Shaping a nanobody to fit a peptidyl-prolyl cis-trans isomerase

The binder covers a patch of this isomerase where aromatic side chains from strands and helices meet two loops, one of them rich in glycine.

Target sequence: MAMTTTASGLQYEDTTPGNGEEAKAGQNVSVHYTGWLYNDGVQGAKFDSSRDRNSPFDFSLGAGMVIKGWDEGVQGMKIGGHRTLVIPANLGYGARGAGGVIPPNATLKFDVELIKIGR

Starting nanobody: QVQLQESGGGLVQPGGSLRLSCAASGSTLSEHFAGWYRQVPGKERELVATIMINGDTIFADSARGRFTISRGNAKNTVYLQMNNLKPEDTAVYYCWSILSMVFGDQTWGQGTQVTVSS

Computed backbone of the complex, before any changes:
Amino acid sequence: MAMTTTASGLQYEDTTPGNGEEAKAGQNVSVHYTGWLYNDGVQGAKFDSSRDRNSPFDFSLGAGMVIKGWDEGVQGMKIGGHRTLVIPANLGYGARGAGGVIPPNATLKFDVELIKIGR
Amino acid sequence: QVQLQESGGGLVQPGGSLRLSCAASGSTLSEHFAGWYRQVPGKERELVATIMINGDTIFADSARGRFTISRGNAKNTVYLQMNNLKPEDTAVYYCWSILSMVFGDQTWGQGTQVTVSS
Repeated sequence: MAMTTTASGLQYEDTTPGNGEEAKAGQNVSVHYTGWLYNDGVQGAKFDSSRDRNSPFDFSLGAGMVIKGWDEGVQGMKIGGHRTLVIPANLGYGARGAGGVIPPNATLKFDVELIKIGR
Repeated sequence: QVQLQESGGGLVQPGGSLRLSCAASGSTLSEHFAGWYRQVPGKERELVATIMINGDTIFADSARGRFTISRGNAKNTVYLQMNNLKPEDTAVYYCWSILSMVFGDQTWGQGTQVTVSS
């Protein structure tokens, strides 16, 4: 499948379709993820992964707890699904970046697996 | 919520050393990306060093080879060892952390002054 670009500039593609309940804003969700820097269409260094910690990441979807690209990009995933997100800097960490781990104005790529939707 | 408190700043002569400490309360730093920034009045904060959750480190060019960053096992502490200090290292040093690189919010300490002068 080709990547979809939303009005915000977020790009995503479901690499594995899910089969269950669909994630919506207001719900708690549990995911596994891996993130990489993404330069001009080329995947760069891995900067973080919940799989390396053997612990799913839980958050309230649409609540502003995560970067904007995640609050938009995880919505619509179905349980068991895998989605690639390509997040422009304005939906990530912007011009400031984060701790030298995320450089200024960095585009980010994530693989996200939706494991569970809580109440 | 994590709160960060720096200590160990002070006045030191050129060529000297200081060890900065950052202590966390409310959560553990061993599960966070953490590090140090510094700020000279009138300029933006700049990265000094970061320690990643897996222990890998990142240093600004100005710090590489002179500074080291490490985690303490007790008291949720991150240390910045600064050696061979120079007058241009004079700044307020801030501890910094983020839980994971998907979180929107970053946490900052109040800062500790380092002054390198004869």

Every structure here is computed, as is every verdict on whether binding rises, falls or holds; nothing is measured. Numbering is sequential along each chain, with no antibody scheme. Residues belong to the binder unless marked as the target's. Each variant is built on and compared with the working design, the best one so far.

What does I58K+V102L do? Ile58 in CDR2 rests on target Val101. Val102 in CDR3 sits among the target's Tyr33, Phe57, Trp70 and Phe110, its backbone hydrogen-bonded to target Ile67 and Tyr93.

Prediction: The modelled interaction gets much weaker. Lys58 only grazes the target, while Leu102 keeps its aromatic neighbours but loses the Tyr93 bond. Lost hydrophobic contact at 58 or an altered fit at 102 could be responsible.

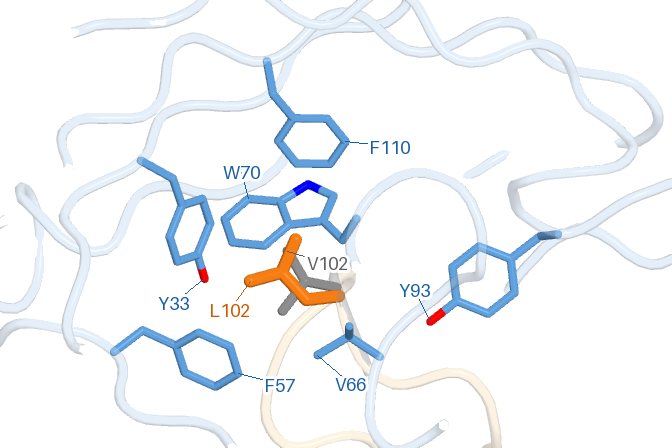
V102L among target Tyr33, Phe57, Trp70 and Phe110, with the old side chain gray, the new one orange and target residues blue. In every panel, a dashed line is a polar contact in that particular model; the text goes by what most predictions agree on, which may be fewer bonds.

How does I58V+Q106E fare? Ile58 touches target Val101, and Gln106 in CDR3 hydrogen-bonds to the backbone of target Gly97.

Prediction: This variant comes out behind. The shorter Val58 meets target Gly100 instead, Glu106 trades its hydrogen bond for a salt bridge to target Arg96, and Val102 loses its bond to target Tyr93. The new charge pair apparently cannot cover these losses.

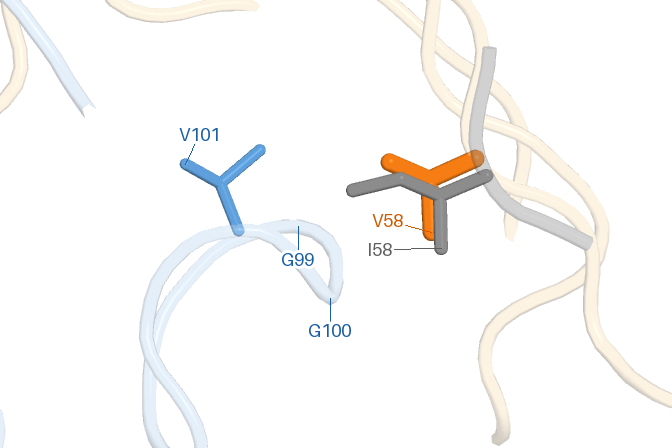
I58V beside target Gly99, Gly100 and Val101.

What follows from I53S+I98N+M101S+G104R? Ile53 in CDR2 leans on target Arg53. In CDR3, Ile98 meets target Tyr93, Met101 spans the target's Phe47, Asp48, Ala98 and Val101, and Gly104 pairs backbones with target Met65.

Prediction: It is a poorer predicted binder. Ser53 and Asn98 make only faint contact, and Ser101 adds a hydrogen bond to target Asp48 but misses target Ala98 and Val101. Arg104 gains contact with target Gly64 and Val66, probably too little to offset the lost nonpolar surface.

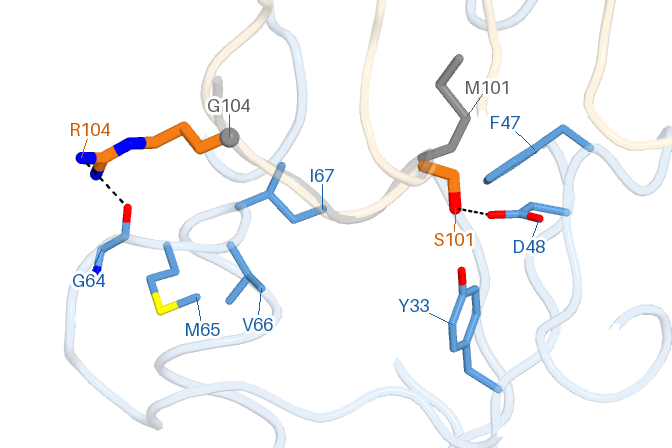
M101S and G104R with target Phe47, Asp48, Gly64, Met65 and Val66.

What about S100A+V102I? Ser100 in CDR3 brushes the target's Tyr33, Asp48, Arg53, Phe57 and Tyr93, and Val102 occupies the aromatic pocket.

Prediction: Modelled binding is about unchanged, and the starting sequence remains the working design. Ala100 stays in light contact, while Ile102 keeps both backbone bonds and adds target Val66. The pocket seems to accept a slightly larger side chain that branches as valine does.

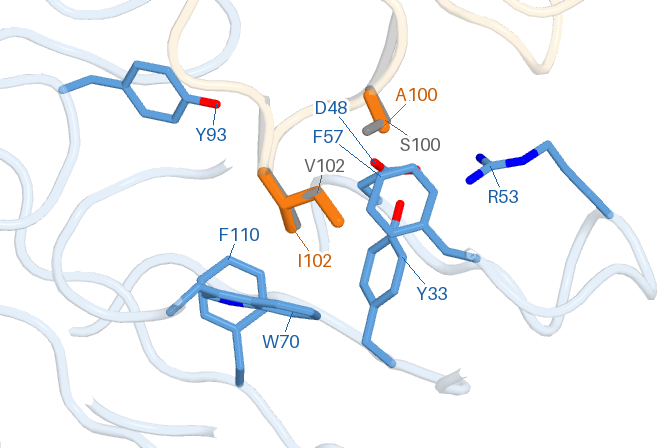
S100A and V102I with target Tyr33, Phe57, Trp70 and Phe110.

Where does F33A+I98L+G104W+Q106E lead? Phe33 in CDR1 lies against target Asp48 and Val101, and Ile98 against target Tyr93. Gly104 and Gln106 bond to the target's backbone at Met65 and Gly97.

Prediction: It falls far behind in the prediction, and the binder shifts on the target. Leu98 still meets target Tyr93, but Ala33 hardly makes contact and both hydrogen bonds vanish. Removing one ring and inserting another at a glycine may together unseat the loops.

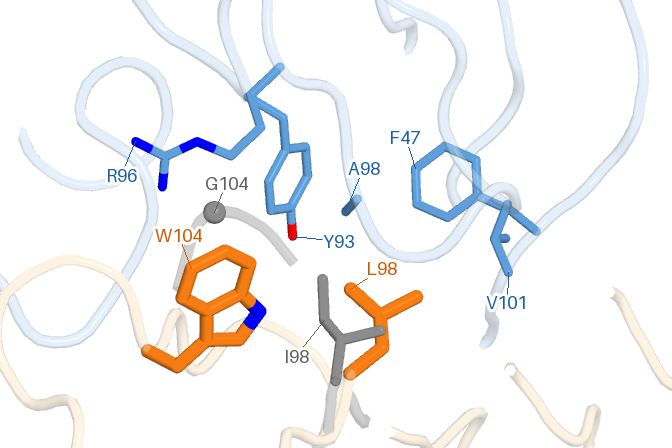
G104W and I98L near target Tyr93, Arg96 and Ala98, with the old binder laid onto the new pose.

What is the effect of A34V+M52R+S100T+F103D? Ala34 in CDR1 has no steady contact, Met52 in CDR2 touches target Val101, and Ser100 makes glancing contacts. Phe103 in CDR3 rests on target Phe57, its backbone bonded to target Tyr93.

Prediction: The modelled interaction gets stronger, and this becomes the working design. Val34 stays off the target, Arg52 retains its predecessor's contact, and Asp103 keeps the backbone bond. Thr100 now meets target Phe57, perhaps using its extra methyl group to stand in for the lost ring, though no single replacement can be credited.

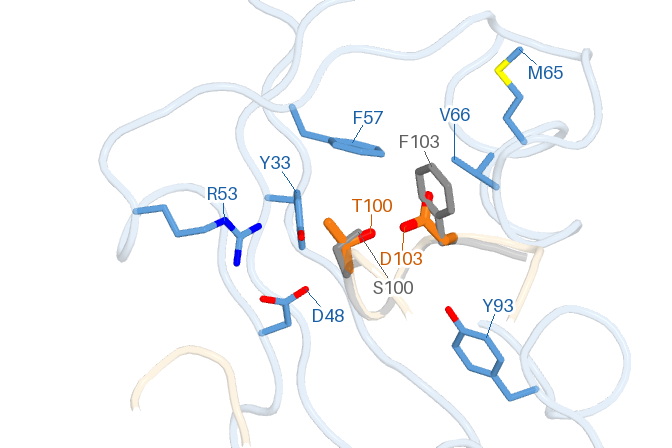
S100T and F103D with target Tyr33, Phe57 and Tyr93.

How does R52Q+I58L+M101R+D103V compare? Arg52, Ile58 and Met101 all touch target Val101, with Met101 also reaching target Phe47, Asp48 and Ala98. Asp103 bonds through its backbone to target Tyr93.

Prediction: This is a far poorer predicted binder, with no reliable placement on the target from which to read contacts. A charge in methionine's largely nonpolar berth is one plausible cause.

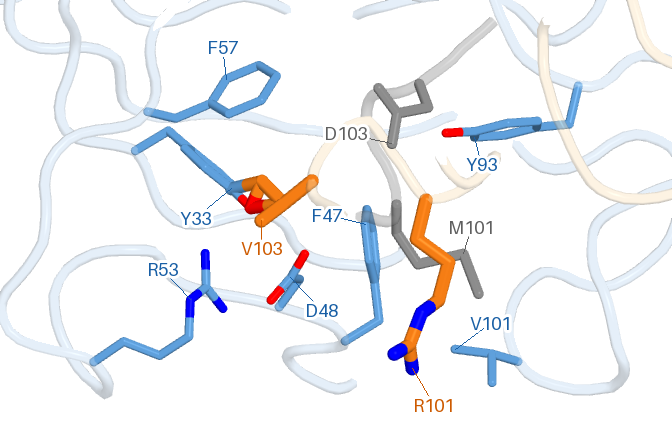
M101R and D103V with target Phe47, Asp48, Tyr93 and Val101.

What happens with T50Y+I53T+I58Q+I98L? Thr50 in CDR2 hydrogen-bonds to the backbone of target Gly99. Ile53 now just skims target Arg53, while Ile58 and Ile98 touch target Val101 and Tyr93 respectively.

Prediction: Modelled binding weakens sharply, and the complex is too uncertain to interpret. Tyrosine may be too bulky where threonine approaches the target's backbone so closely.

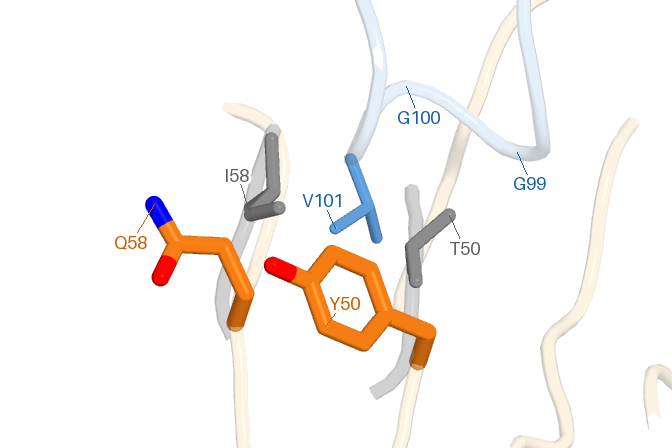
T50Y and I58Q beside target Gly99, Gly100 and Val101.

And R52D+T100I? Arg52 lies against target Val101, and Thr100 against target Phe57.

Prediction: The variant lands far behind, without a trustworthy pose. Aspartate lacks the long hydrocarbon stretch of arginine or methionine, and isoleucine may crowd position 100, but both explanations are conjecture.

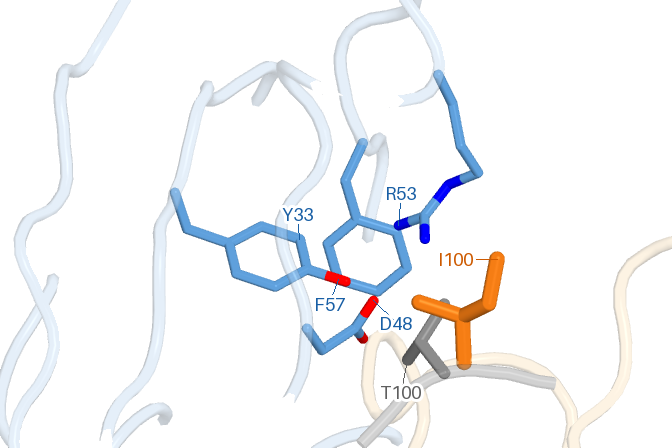
T100I near target Tyr33, Asp48, Arg53 and Phe57, laid onto the earlier design's pose.

What does I53R+D56R bring? Both sit in CDR2, where Ile53 skims target Arg53 and Asp56 has no steady partner.

Prediction: It comes out ahead in the prediction and is carried forward as the working design. The binder's Arg53 forms a salt bridge with target Asp48 and lies against target Arg53, despite their like charges. The bridge is the likeliest benefit, although Arg56, which has no steady contact, could contribute through overall charge.

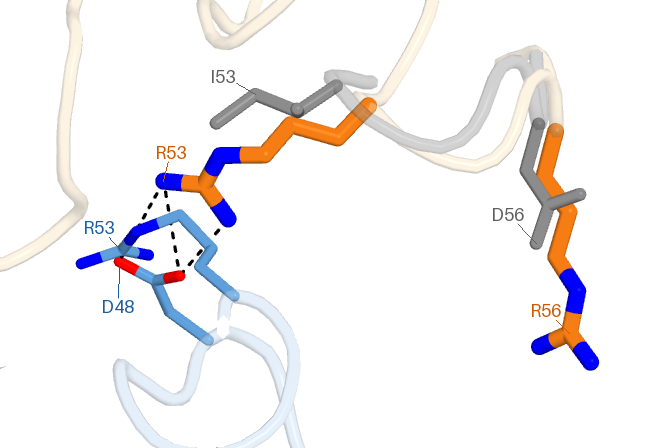
I53R and D56R with target Asp48 and Arg53.

What comes of R53Y+I58E+M101N+V102F? Arg53 pairs with target Asp48, Ile58 covers target Gly100 and Val101, Met101 reaches from target Phe47 to Val101, and Val102 fills the aromatic pocket.

Prediction: The modelled interaction is much weaker, and no dependable pose emerges. Tyrosine cannot form the salt bridge, two hydrophobic side chains turn polar, and phenylalanine may overfill the pocket; any of these could matter.

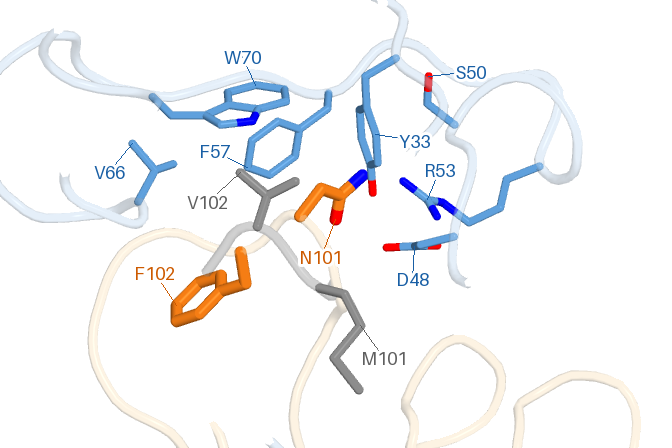
M101N and V102F near target Tyr33, Asp48, Phe57 and Trp70, laid onto the earlier design's pose.

How does I98L+M101L perform? Ile98 touches target Tyr93, and Met101 lies across the target's Phe47, Asp48, Ala98 and Val101.

Prediction: It is a much poorer predicted binder. Leu98 keeps its partner, Leu101 exchanges target Ala98 for Ile102, and Val102 loses a contact with target Val66. These modest differences do not explain so large a drop, though side-chain shape may matter as much as hydrophobicity here.

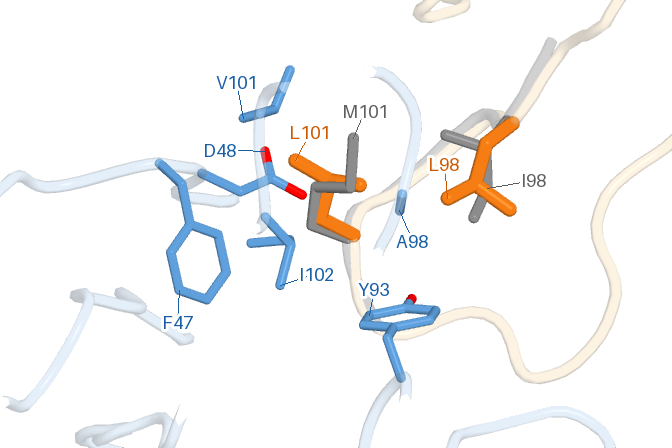
I98L and M101L with target Phe47, Tyr93, Ala98 and Val101.

What does T50M+R52N+R53W+D103W yield? Thr50 bonds to target Gly99, Arg52 touches target Val101, Arg53 pairs with target Asp48, and Asp103's backbone bonds to target Tyr93.

Prediction: The result trails far behind in the prediction. Met50 loses the hydrogen bond, Asn52 loses steady contact, and Trp53 lies on target Asp52 and Arg53 without a salt bridge. Trp103 gains target Phe57 and Met65, but the CDR2 losses probably outweigh this.

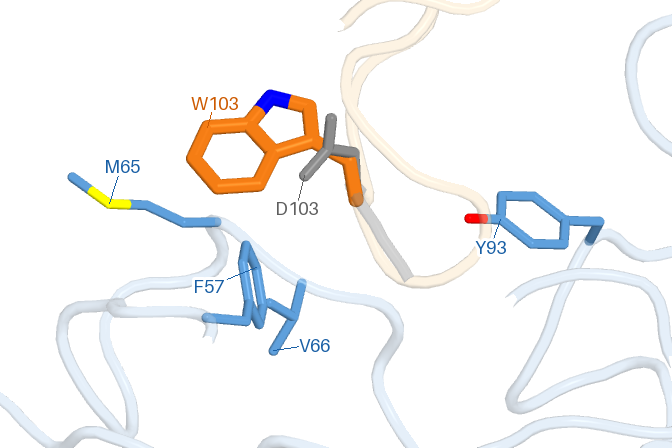
D103W with target Phe57, Met65, Val66 and Tyr93.

How about R53S+T100S+G104Y+D105M? Arg53 holds the salt bridge to target Asp48, and Thr100 meets target Phe57. Gly104 pairs backbones with target Met65, which Asp105 in CDR3 only brushes.

Prediction: The modelled interaction gets far weaker. Ser100 adds hydrogen bonds to target Tyr33 and Asp48, Tyr104 reaches target Val66 and Ile67, and Met105 adds little. Ser53 has no steady contact, however, and Ile98 leaves target Tyr93, losses that may outweigh the gains.

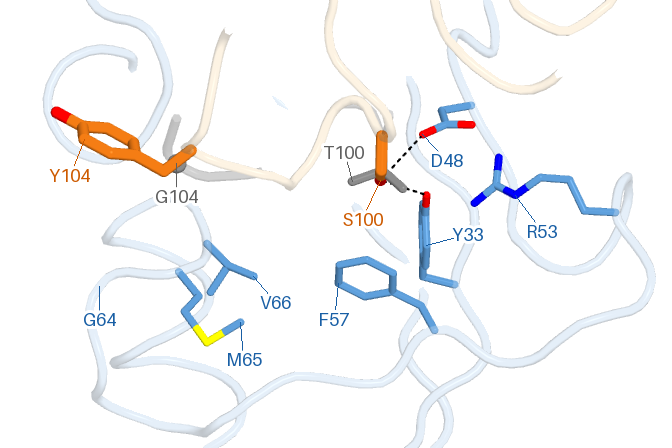
T100S and G104Y with target Tyr33, Asp48, Phe57, Met65 and Val66.

Where does R52Y+R53Q+T100P+V102S stand? The original residues contact, in order, the target's Val101, Asp48, Phe57 and aromatic pocket.

Prediction: It comes out far behind, and its position on the target is uncertain. Serine would leave the pocket underfilled, glutamine lacks the charge for a salt bridge, and proline could distort CDR3.

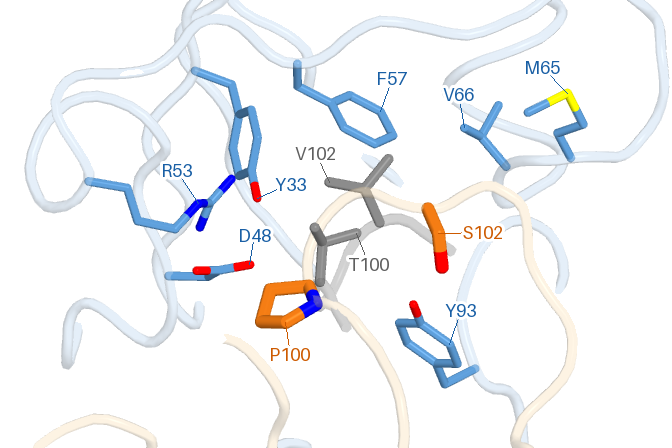
T100P and V102S near target Tyr33, Phe57 and Tyr93, laid onto the earlier design's pose.

What results from F33L+I58V+I98L+Q106E? Phe33 touches target Asp48 and Val101, Ile58 target Gly100 and Val101, and Ile98 target Tyr93. Gln106 now only grazes the target around Gly97.

Prediction: This makes a far poorer predicted binder. Leu33 loses target Asp48, Val58 loses target Val101, and Leu98 loosens. Glu106 pairs with target Arg96, but Arg53's salt bridge disappears, suggesting that small changes in packing can disturb untouched neighbours.

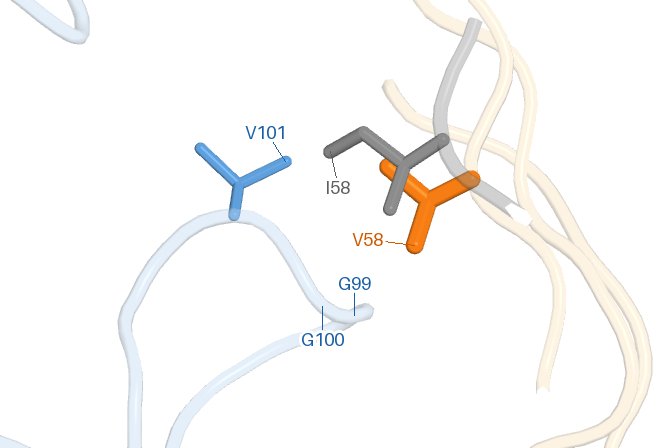
I58V next to target Gly99, Gly100 and Val101.

What does F33W+T100P do? Phe33 lies on target Asp48 and Val101, and Thr100 on target Phe57.

Prediction: Modelled binding becomes much weaker. Trp33 spreads onto the target's Phe47, Ala98 and Ile102, Pro100 makes only light contact, and Met101 moves from target Asp48 toward target Tyr33 and Phe57. The larger ring may displace methionine, or proline may reshape the loop.

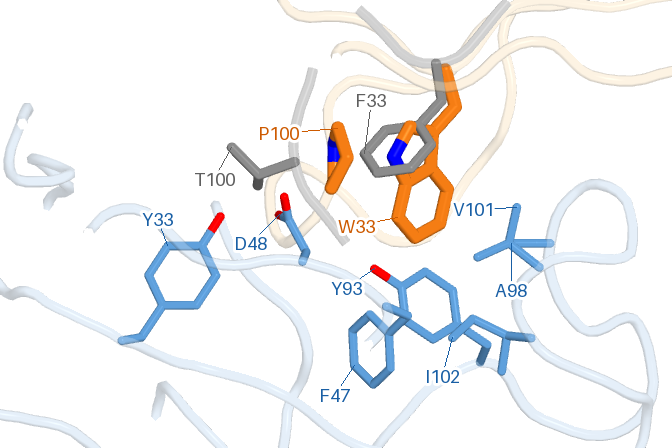
F33W and T100P with target Phe47, Asp48, Ala98, Val101 and Ile102.

The best design overall carries A34V+M52R+I53R+D56R+S100T+F103D. It is a far better predicted binder than the starting nanobody, and its interface is modelled with confidence.

Final sequence: QVQLQESGGGLVQPGGSLRLSCAASGSTLSEHFVGWYRQVPGKERELVATIRRNGRTIFADSARGRFTISRGNAKNTVYLQMNNLKPEDTAVYYCWSILTMVDGDQTWGQGTQVTVSS

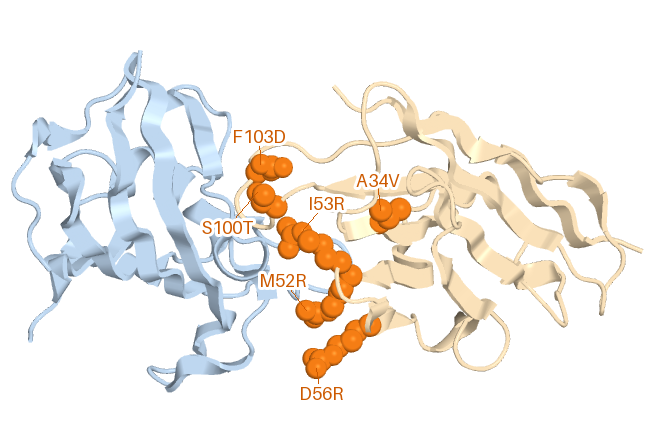
The whole final complex, with the target pale blue, the binder pale orange and side chains that differ from the start as orange spheres.

So what does this target want? Because replacements came in groups, preferences at single positions are inferences. The predictions favor a CDR3 with valine or isoleucine at 102 in the aromatic pocket, flexible methionine at 101, compact threonine at 100 and isoleucine at 98 against target Tyr93. The backbone at 102 to 104 bonds to the target's Ile67, Tyr93 and Met65, and position 103 needs no ring.

Around target Val101, they favor phenylalanine at 33, isoleucine at 58 and a long side chain such as arginine at 52. Thr50 and framework Tyr37 hydrogen-bond to the backbone of target Gly99, with Leu47 and Trp96 packed alongside. Arginine at 53 supplies a positive partner for target Asp48.

The predictions argue against giving up that salt bridge, putting polar residues at the hydrophobic positions, or placing proline at 100 or bulky residues at 50 and 104. Even leucine in place of Ile98 or Met101 appears only in variants that fall behind, and added contacts often fail to make up for disturbing the existing fit.